# Side-chain preferences of a minibinder against a pRiA4b Orf3-like protein

The surface covered by the binder consisted mostly of loops, rich in aspartate and interspersed with aromatic residues and arginines. It belonged to a plasmid pRiA4b Orf3-like domain-containing protein from Chromatiaceae, and the binder, a 63-residue miniprotein, met it with two helices. All structures and effects described here came from a structure prediction model rather than from measurement, and real binding may differ.

Target sequence: MIWTLQIKLLSGHWAEKDWAATIALDAATTLEDLHYIIQRAVAFGDDHLYSFFIARTQRSRDRVRYDNDPDNEADDRLYTTTLESLFPLPKGRKLFYLFDYGDYWIFQISRTRSKPFAAQPGVAYPSLIDESGEKPEQFPAFE

Starting binder sequence: SLTKKEKIKALDKVAKSLYAIKDSLEELGEKFGASDSARKAVLDTFEAGSDFLRDLDSIVRSQ

In silico complex, binder last:
């Protein structure tokens, strides 16, 4: 089944402008695959550590976290947790994606109101449905 | 003899550790009732460390 997700930029050291993308993708998409999808959508270089976390807000310390740090004996839940196994989230909780612990880019990932549907013949998924705002620059030139 | 990617990943690991320390200090400050100025000092320390790491990242990428 194909789901529709919104990926919305919330914050980052270099974040200047609003940005969001709406993507149609397979509900069996893993958190690792979602990382690659987000990186491609925002046009970042996939060159830093990242994590997903479930919390009430992006600043809440009460979190369930999934990260790719190899020194923590790599949390294999990134590779085994699918979107369909993760949603619905606990009441009042949201899914966040943190990329680059230094520049601290944070996105919120949410299901839209669109109903799940069968993959359409001849359509490649993931598929960008909509994009608003302006893509952020990962490494802006200053001075 | 580290590659550029390996250098950047090493900086990332330090940045993650710095963030974890900040989180721990914020949690303890909240639990024990730290003053607003002490809590601000924790955030200022994190920002200074992050700025240093960001400068190193820029140096590695510019070579």
């Amino acid at each position: 089944m194909i789901w529709t997700l919104q990926i919305k930029l919330l914050s980052g050291h270099w974040a200047e402008k609003d940005w969001a993308a709406t993507i149609a993708l397979d509900a069996a998409t893993t958190l690792e695959d979602l990382h690659y999808i987000i990186q491609r959508a925002v046009a970042f270089g996939d060159d830093h550590l990242y994590s997903f976390f479930i919390a009430r807000t992006q600043r809440s310390r009460d979190r369930v976290r999934y990260d790719n740090d190899p020194d923590n004996e790599a949390d294999d839940r990134l590779y085994t947790t699918t979107l369909e196994s993760l949603f619905p989230l606990p009441k009042g909780r949201k899914l966040f994606y943190l990329f680059d612990y230094g520049d601290y880019w944070i996105f919120q990932i949410s299901r839209t109101r669109s109903k799940p549907f069968a993959a359409q013949p001849g359509v490649a998924y993931p598929s960008l449905i909509d994009e608003s705002g302006e893509k952020p620059e990962q490494f802006p030139a200053f001075e | 003899s580290l590659t550029k990617k390996e250098k950047i990943k090493a900086l990332d690991k330090v940045a993650k550790s710095l963030y974890a320390i900040k989180d721990s200090l914020e949690e303890l400050g909240e639990k024990f009732g730290a003053s607003d100025s002490a809590r601000k000092a924790v955030l200022d320390t994190f920002e200074a460390g992050s700025d240093f790491l960001r400068d190193l990242d820029s140096i590695v990428r510019s070579q």

Mutations always refer to the binder. Each variant was compared with the baseline, the best design up to that point, which was initially the starting sequence.

## 1. A15Y and D23Y

In the binder's first helix, A15 rested against target Y101 and D23 against target R61. Replacing both with tyrosine was predicted to be deleterious, and the pair was dropped. No reliable binding mode emerged, so neither mutation could be blamed from this variant alone.

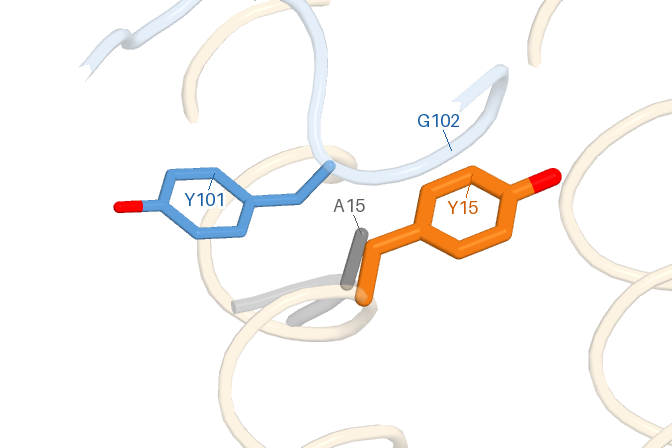
A15Y, with the old side chain in gray, the new one in orange and target Y101 and G102 in blue. Only one of the repeated predictions is pictured each time, with dashes for its possible hydrogen bonds; some don't hold up in repeat predictions, and the text doesn't count them.

## 2. D12H

Binder D12, in the first helix, lay against target H48 and L49 and hydrogen-bonded to the L49 backbone, despite sitting near the like charge of target D100. The histidine variant was expected to be a much weaker binder. It could not be placed with confidence, suggesting that the aspartate's hydrogen bond mattered more than any relief of charge repulsion.

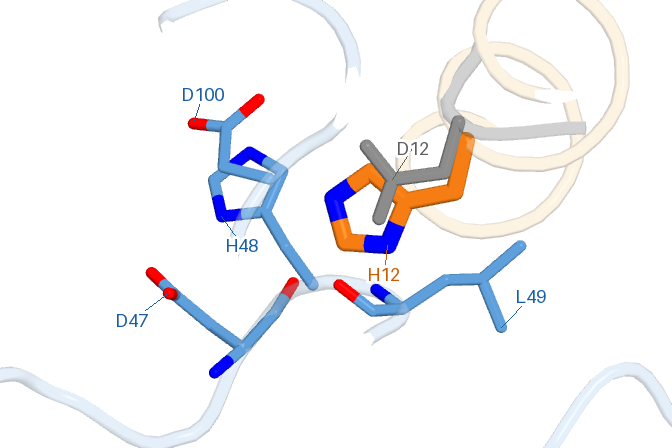
D12H overlaid on the baseline pose, with target D47, H48, L49 and D100.

## 3. D12W

Tryptophan replaced the same aspartate beside target H48 and L49. This was expected to hurt severely, and the model found no convincing arrangement for the complex. An indole offers a broad packing surface, but it cannot accept a backbone hydrogen bond as a carboxylate does, which may explain the loss.

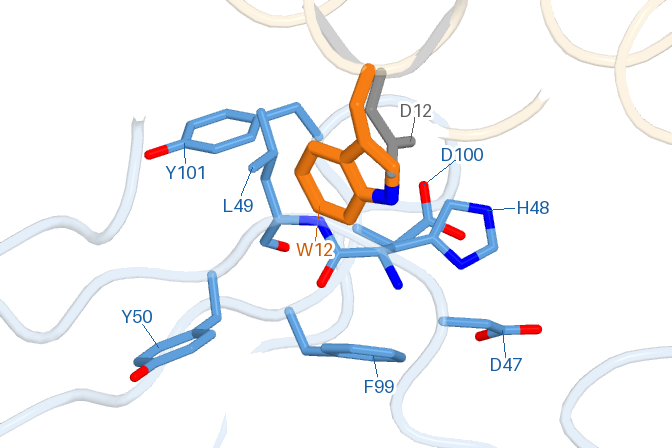
D12W superimposed on the baseline pose, near target H48, L49, Y50, F99, D100 and Y101.

## 4. D23Y

Binder D23, which touched target R61, was changed to tyrosine on its own. The mutation was predicted to be neutral and was not retained. The tyrosine lay against target R61 and R63 and hydrogen-bonded to the R61 backbone, without net benefit. This pointed to A15Y as the likely liability in variant 1, perhaps because there was little room beside target Y101.

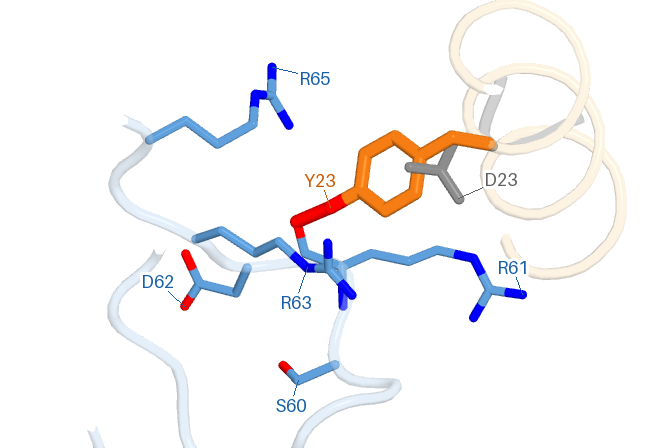
D23Y with target S60, R61, D62, R63 and R65.

## 5. D12F and E30H

Phenylalanine replaced binder D12 at the target L49 backbone, while histidine replaced E30, a first-helix residue salt-bridged to target R61. The prediction was strongly deleterious, with no dependable pose. The earlier results at position 12 suggested that losing the aspartate was sufficient cause, leaving the effect of E30H unknown.

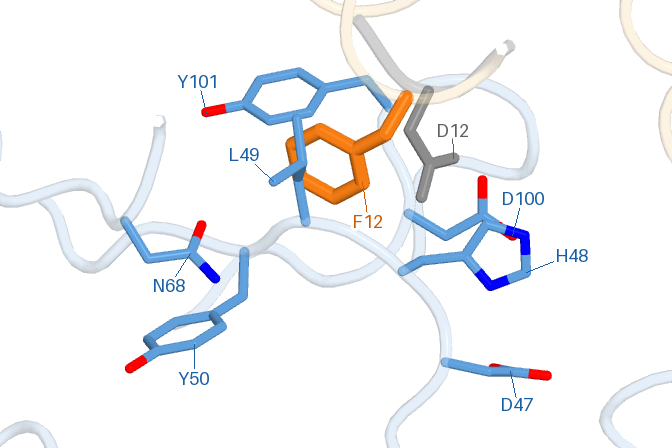
D12F laid onto the baseline pose, near target H48, L49, Y50, D100 and Y101.

## 6. D12V and K13N

Binder D12, beside target H48 and L49, became valine, and K13, which formed a salt bridge with target D71, became asparagine. A far weaker binder was expected, and its position on the target was uncertain. Valine is close to aspartate in size, so lost polar bonding seemed a likelier cause than bulk, although K13N may have contributed.

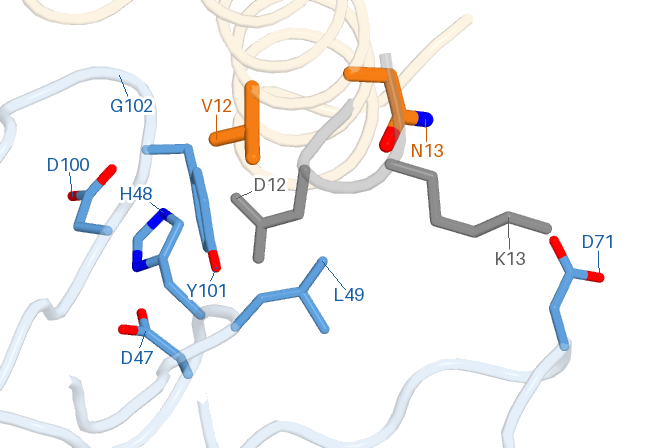
D12V and K13N among target H48, L49, D71, D100 and Y101.

## 7. K16I and R61F

In the first helix, binder K16 paired with target D67 and D69 and leaned on Y101. In the second, binder R61 formed a salt bridge with target D47, hydrogen-bonded to H48 and touched F139. Making both binder residues hydrophobic was expected to hurt greatly. No trustworthy pose resulted; removing positive charge from opposite an acidic surface was a plausible cause, but the mutations could not be separated.

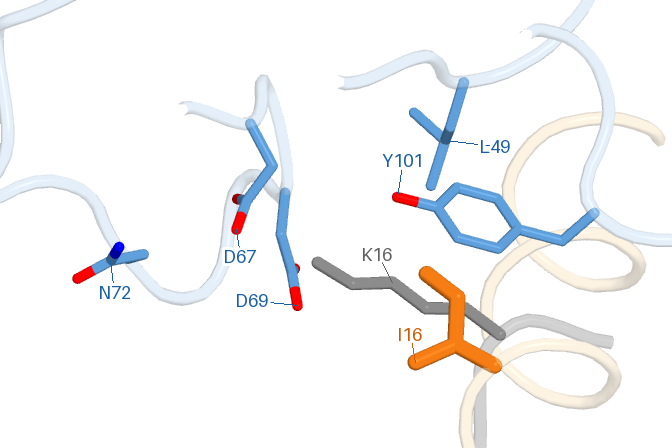
K16I with target L49, D67, D69, N72 and Y101.

## 8. K9I and E27D

Both mutations lay in the first helix, where K9 contacted target P70 and E27 only grazed target R61. Together they were predicted to be highly beneficial, and the variant became the baseline.

Binder I9 settled against target H48 and L49, and D27 against target R61. Binder D12 gained contact with target D100 and Y101, including a hydrogen bond to the Y101 backbone. Meanwhile, binder Y19 lost its packing with target Y101, and binder R61 its salt bridge to target D47. The branched hydrocarbon of isoleucine may have seated the helix better around D12, though neither mutation was tested alone.

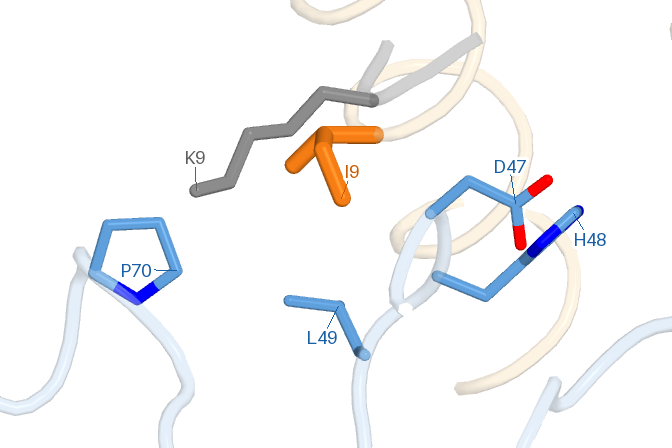
K9I with target D47, H48, L49 and P70.

## 9. Y19H and D27E

Histidine replaced Y19, a first-helix residue then resting on target Y104, and binder D27, against target R61, reverted to glutamate. The variant was expected to be a stronger binder, and both changes were carried forward. Binder H19 kept the contact with target Y104 and hydrogen-bonded to the Y101 backbone, while E27 scarcely reached target R61. The compact polar ring offered a plausible explanation, although its effect was not isolated. Aspartate at position 27 appeared dispensable.

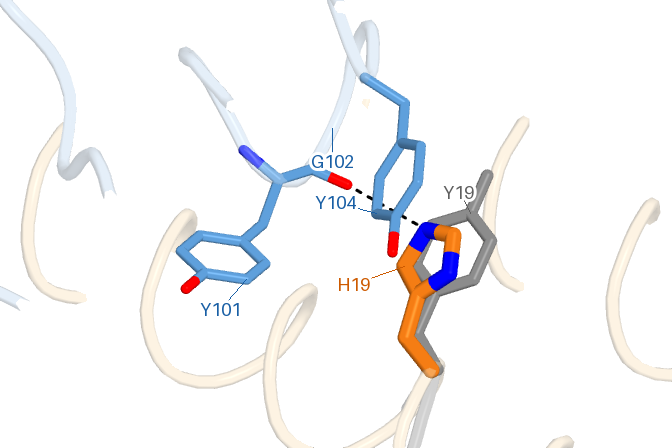
Y19H with target Y101, G102 and Y104.

## 10. E30D and R61F

Binder E30, salt-bridged to target R61, was shortened to aspartate, and the binder's own R61, lying on target F139, became phenylalanine. The combination was predicted to be deleterious and was set aside. Binder D30 preserved the salt bridge, and F61 met target H48 and F139, so the contacts did not explain the decline.

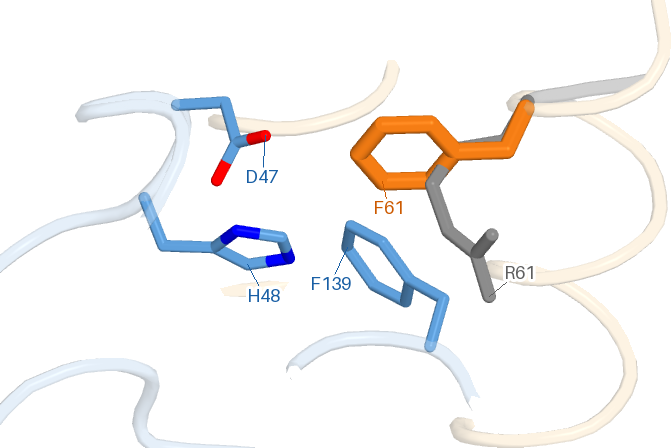
Binder R61F with target D47, H48 and F139.

## 11. D12L

In this baseline, binder D12 nestled among target H48, L49, D100 and Y101, hydrogen-bonding to the backbones of L49, Y101 and G102. With leucine in its place, much weaker binding was expected, and the complex had no well-defined geometry. Leucine resembles aspartate in shape but lacks its oxygens, which supported the inference that this site required hydrogen-bond acceptors.

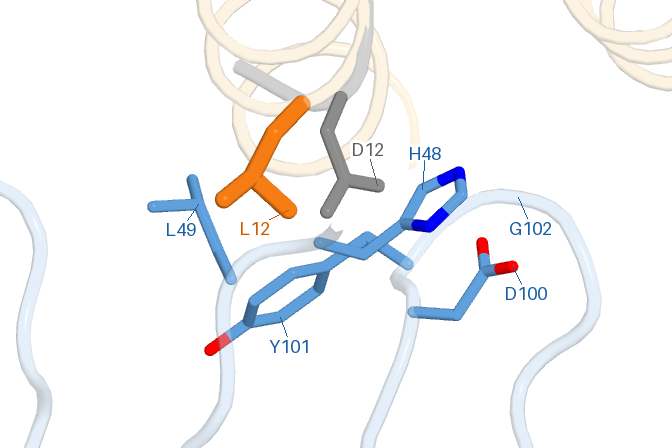
D12L overlaid on the baseline pose, with target H48, L49, D100, Y101 and G102.

## 12. S50I

Binder S50, in the second helix, had no persistent contact with the target. Isoleucine there was expected to help, and it entered the baseline. It only brushed target Y101 and G102, while binder H19 gained packing against target Y101 and binder R54 lost contact with target W14. The benefit may have been indirect, with the hydrophobic side chain steadying the helices beside this loop.

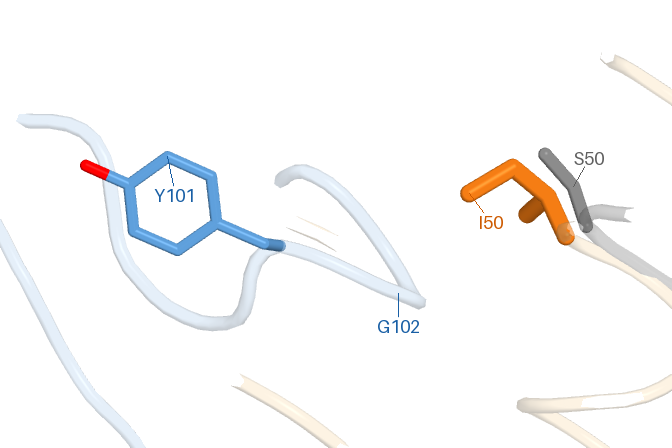
S50I with target Y101 and G102.

## 13. I8Q and K13H

In the first helix, I8 touched target H48, and K13 lay against target P70 while pairing with D71. Glutamine and histidine at these positions were predicted to be neutral together, and the baseline stood. Binder Q8 contacted target D47, as did binder K5; the new histidine met target L49, and binder I50 closed on target G102. These contacts may have offset those lost.

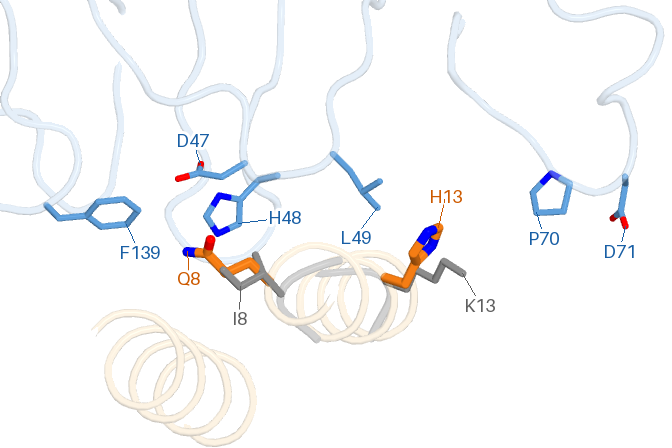
K13H and I8Q with target D47, H48, L49, P70 and D71.

## 14. T3S and G49A

Neither T3, in the binder's N-terminal loop, nor G49, in its second helix, engaged the target consistently. The mutations were expected neither to help nor to hurt, and were not kept. Binder R54 gained contact with target G102, but the new residues still made no lasting contact themselves, which probably explained the indifference.

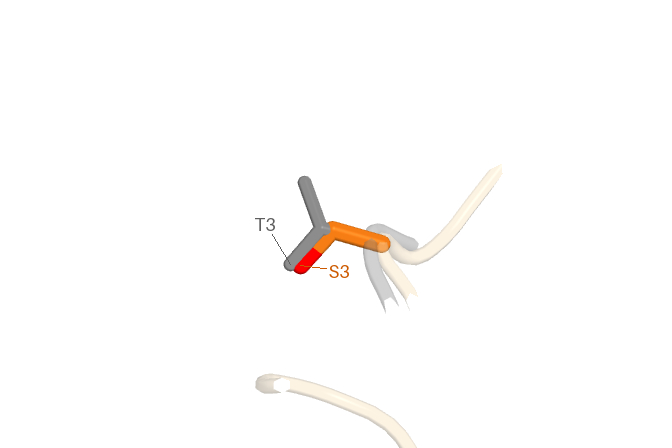
T3S, with no target residue near enough to be drawn.

## 15. K16M

Binder K16 formed a salt bridge with target D67 and lay along Y101, but was also close to the positive charge of target R65. Methionine was predicted to be neutral, so lysine stayed. Binder M16 packed against target D67, D69 and Y101. Binder K13 gained a salt bridge to target D69 and contact with D71, and binder I50 met target G102. Retained packing, reduced repulsion and compensation by K13 may have balanced the lost ion pair.

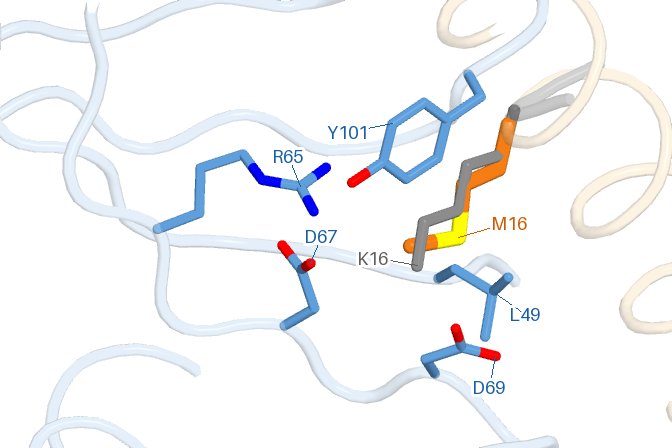
K16M with target L49, R65, D67, D69 and Y101.

## 16. I50Y and R61Y

Tyrosines replaced binder I50, at the fringe of target Y101 and G102, and binder R61, against target F139. The pair was predicted to be strongly deleterious and was discarded. Binder Y61 hydrogen-bonded to target D47 and touched H48, F139 and F142, but Y50 found no stable partner, and binder D12 lost its packing with target D100. New peripheral contacts apparently could not offset a disturbance nearer the centre.

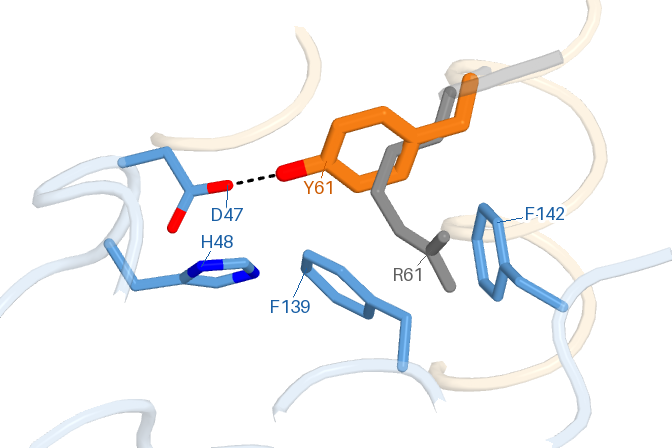
Binder R61Y with target D47, H48, F139 and F142.

## 17. I50K and R61F

Binder I50, skimming target Y101 and G102, became lysine, and binder R61, on target F139, became phenylalanine. This variant was expected to be a far weaker binder and was not adopted. Binder K50 hardly reached target G102, and F61 remained on target F139. Binder D12 lost its packing with target D100 and Y101 and its hydrogen bond to the Y101 backbone, suggesting that one or both mutations had unseated it.

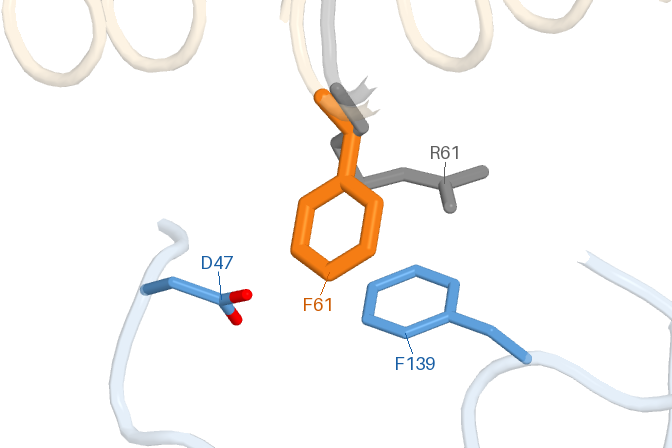
Binder R61F with target D47 and F139.

## What the predictions favored

The best design was variant 12, which differed from the start by K9I, Y19H and S50I. Its interface was modelled with confidence, and it was expected to be a much stronger binder than the starting design.

Final binder sequence: SLTKKEKIIALDKVAKSLHAIKDSLEELGEKFGASDSARKAVLDTFEAGIDFLRDLDSIVRSQ

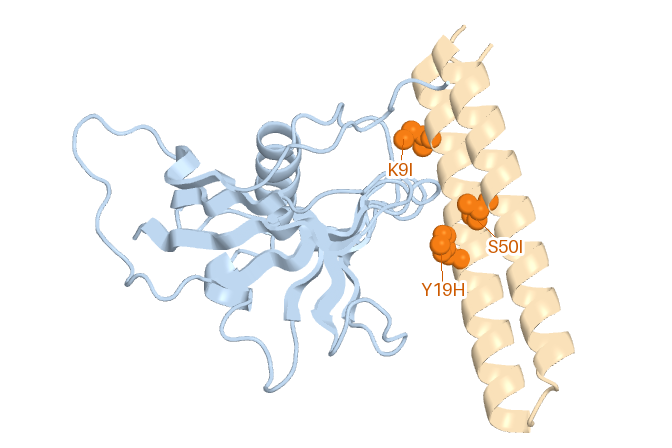
The final complex, with the target in pale blue, the binder in pale orange and the side chains that differ from the start as orange spheres.

Above all, the predictions favored aspartate at binder position 12, hydrogen-bonded to the backbones of target L49, Y101 and G102. Around it, they favored isoleucine at 9 against target H48 and L49, histidine at 19 against target Y101 and Y104, and isoleucine over serine at 50, although only the last was tested alone. Position 15 appeared to need a small side chain.

Farther out, binder D23, E26, E27 and E30 surrounded target R61, binder R54 paired with target D103, and binder D57 hydrogen-bonded to target H48, though none was shown to be essential. Position 23 tolerated tyrosine, 16 tolerated methionine, and 8 and 13 jointly accepted glutamine and histidine.

The predictions argued against aromatic or aliphatic replacements for binder D12, and probably against bulk at 15. They also disfavored every variant with an aromatic residue in place of binder R61, including those with tyrosine or lysine at 50, although these mutations always came in pairs. The safer pattern kept arginine at 61 and isoleucine at 50, and left the backbone hydrogen bonds made by D12 undisturbed.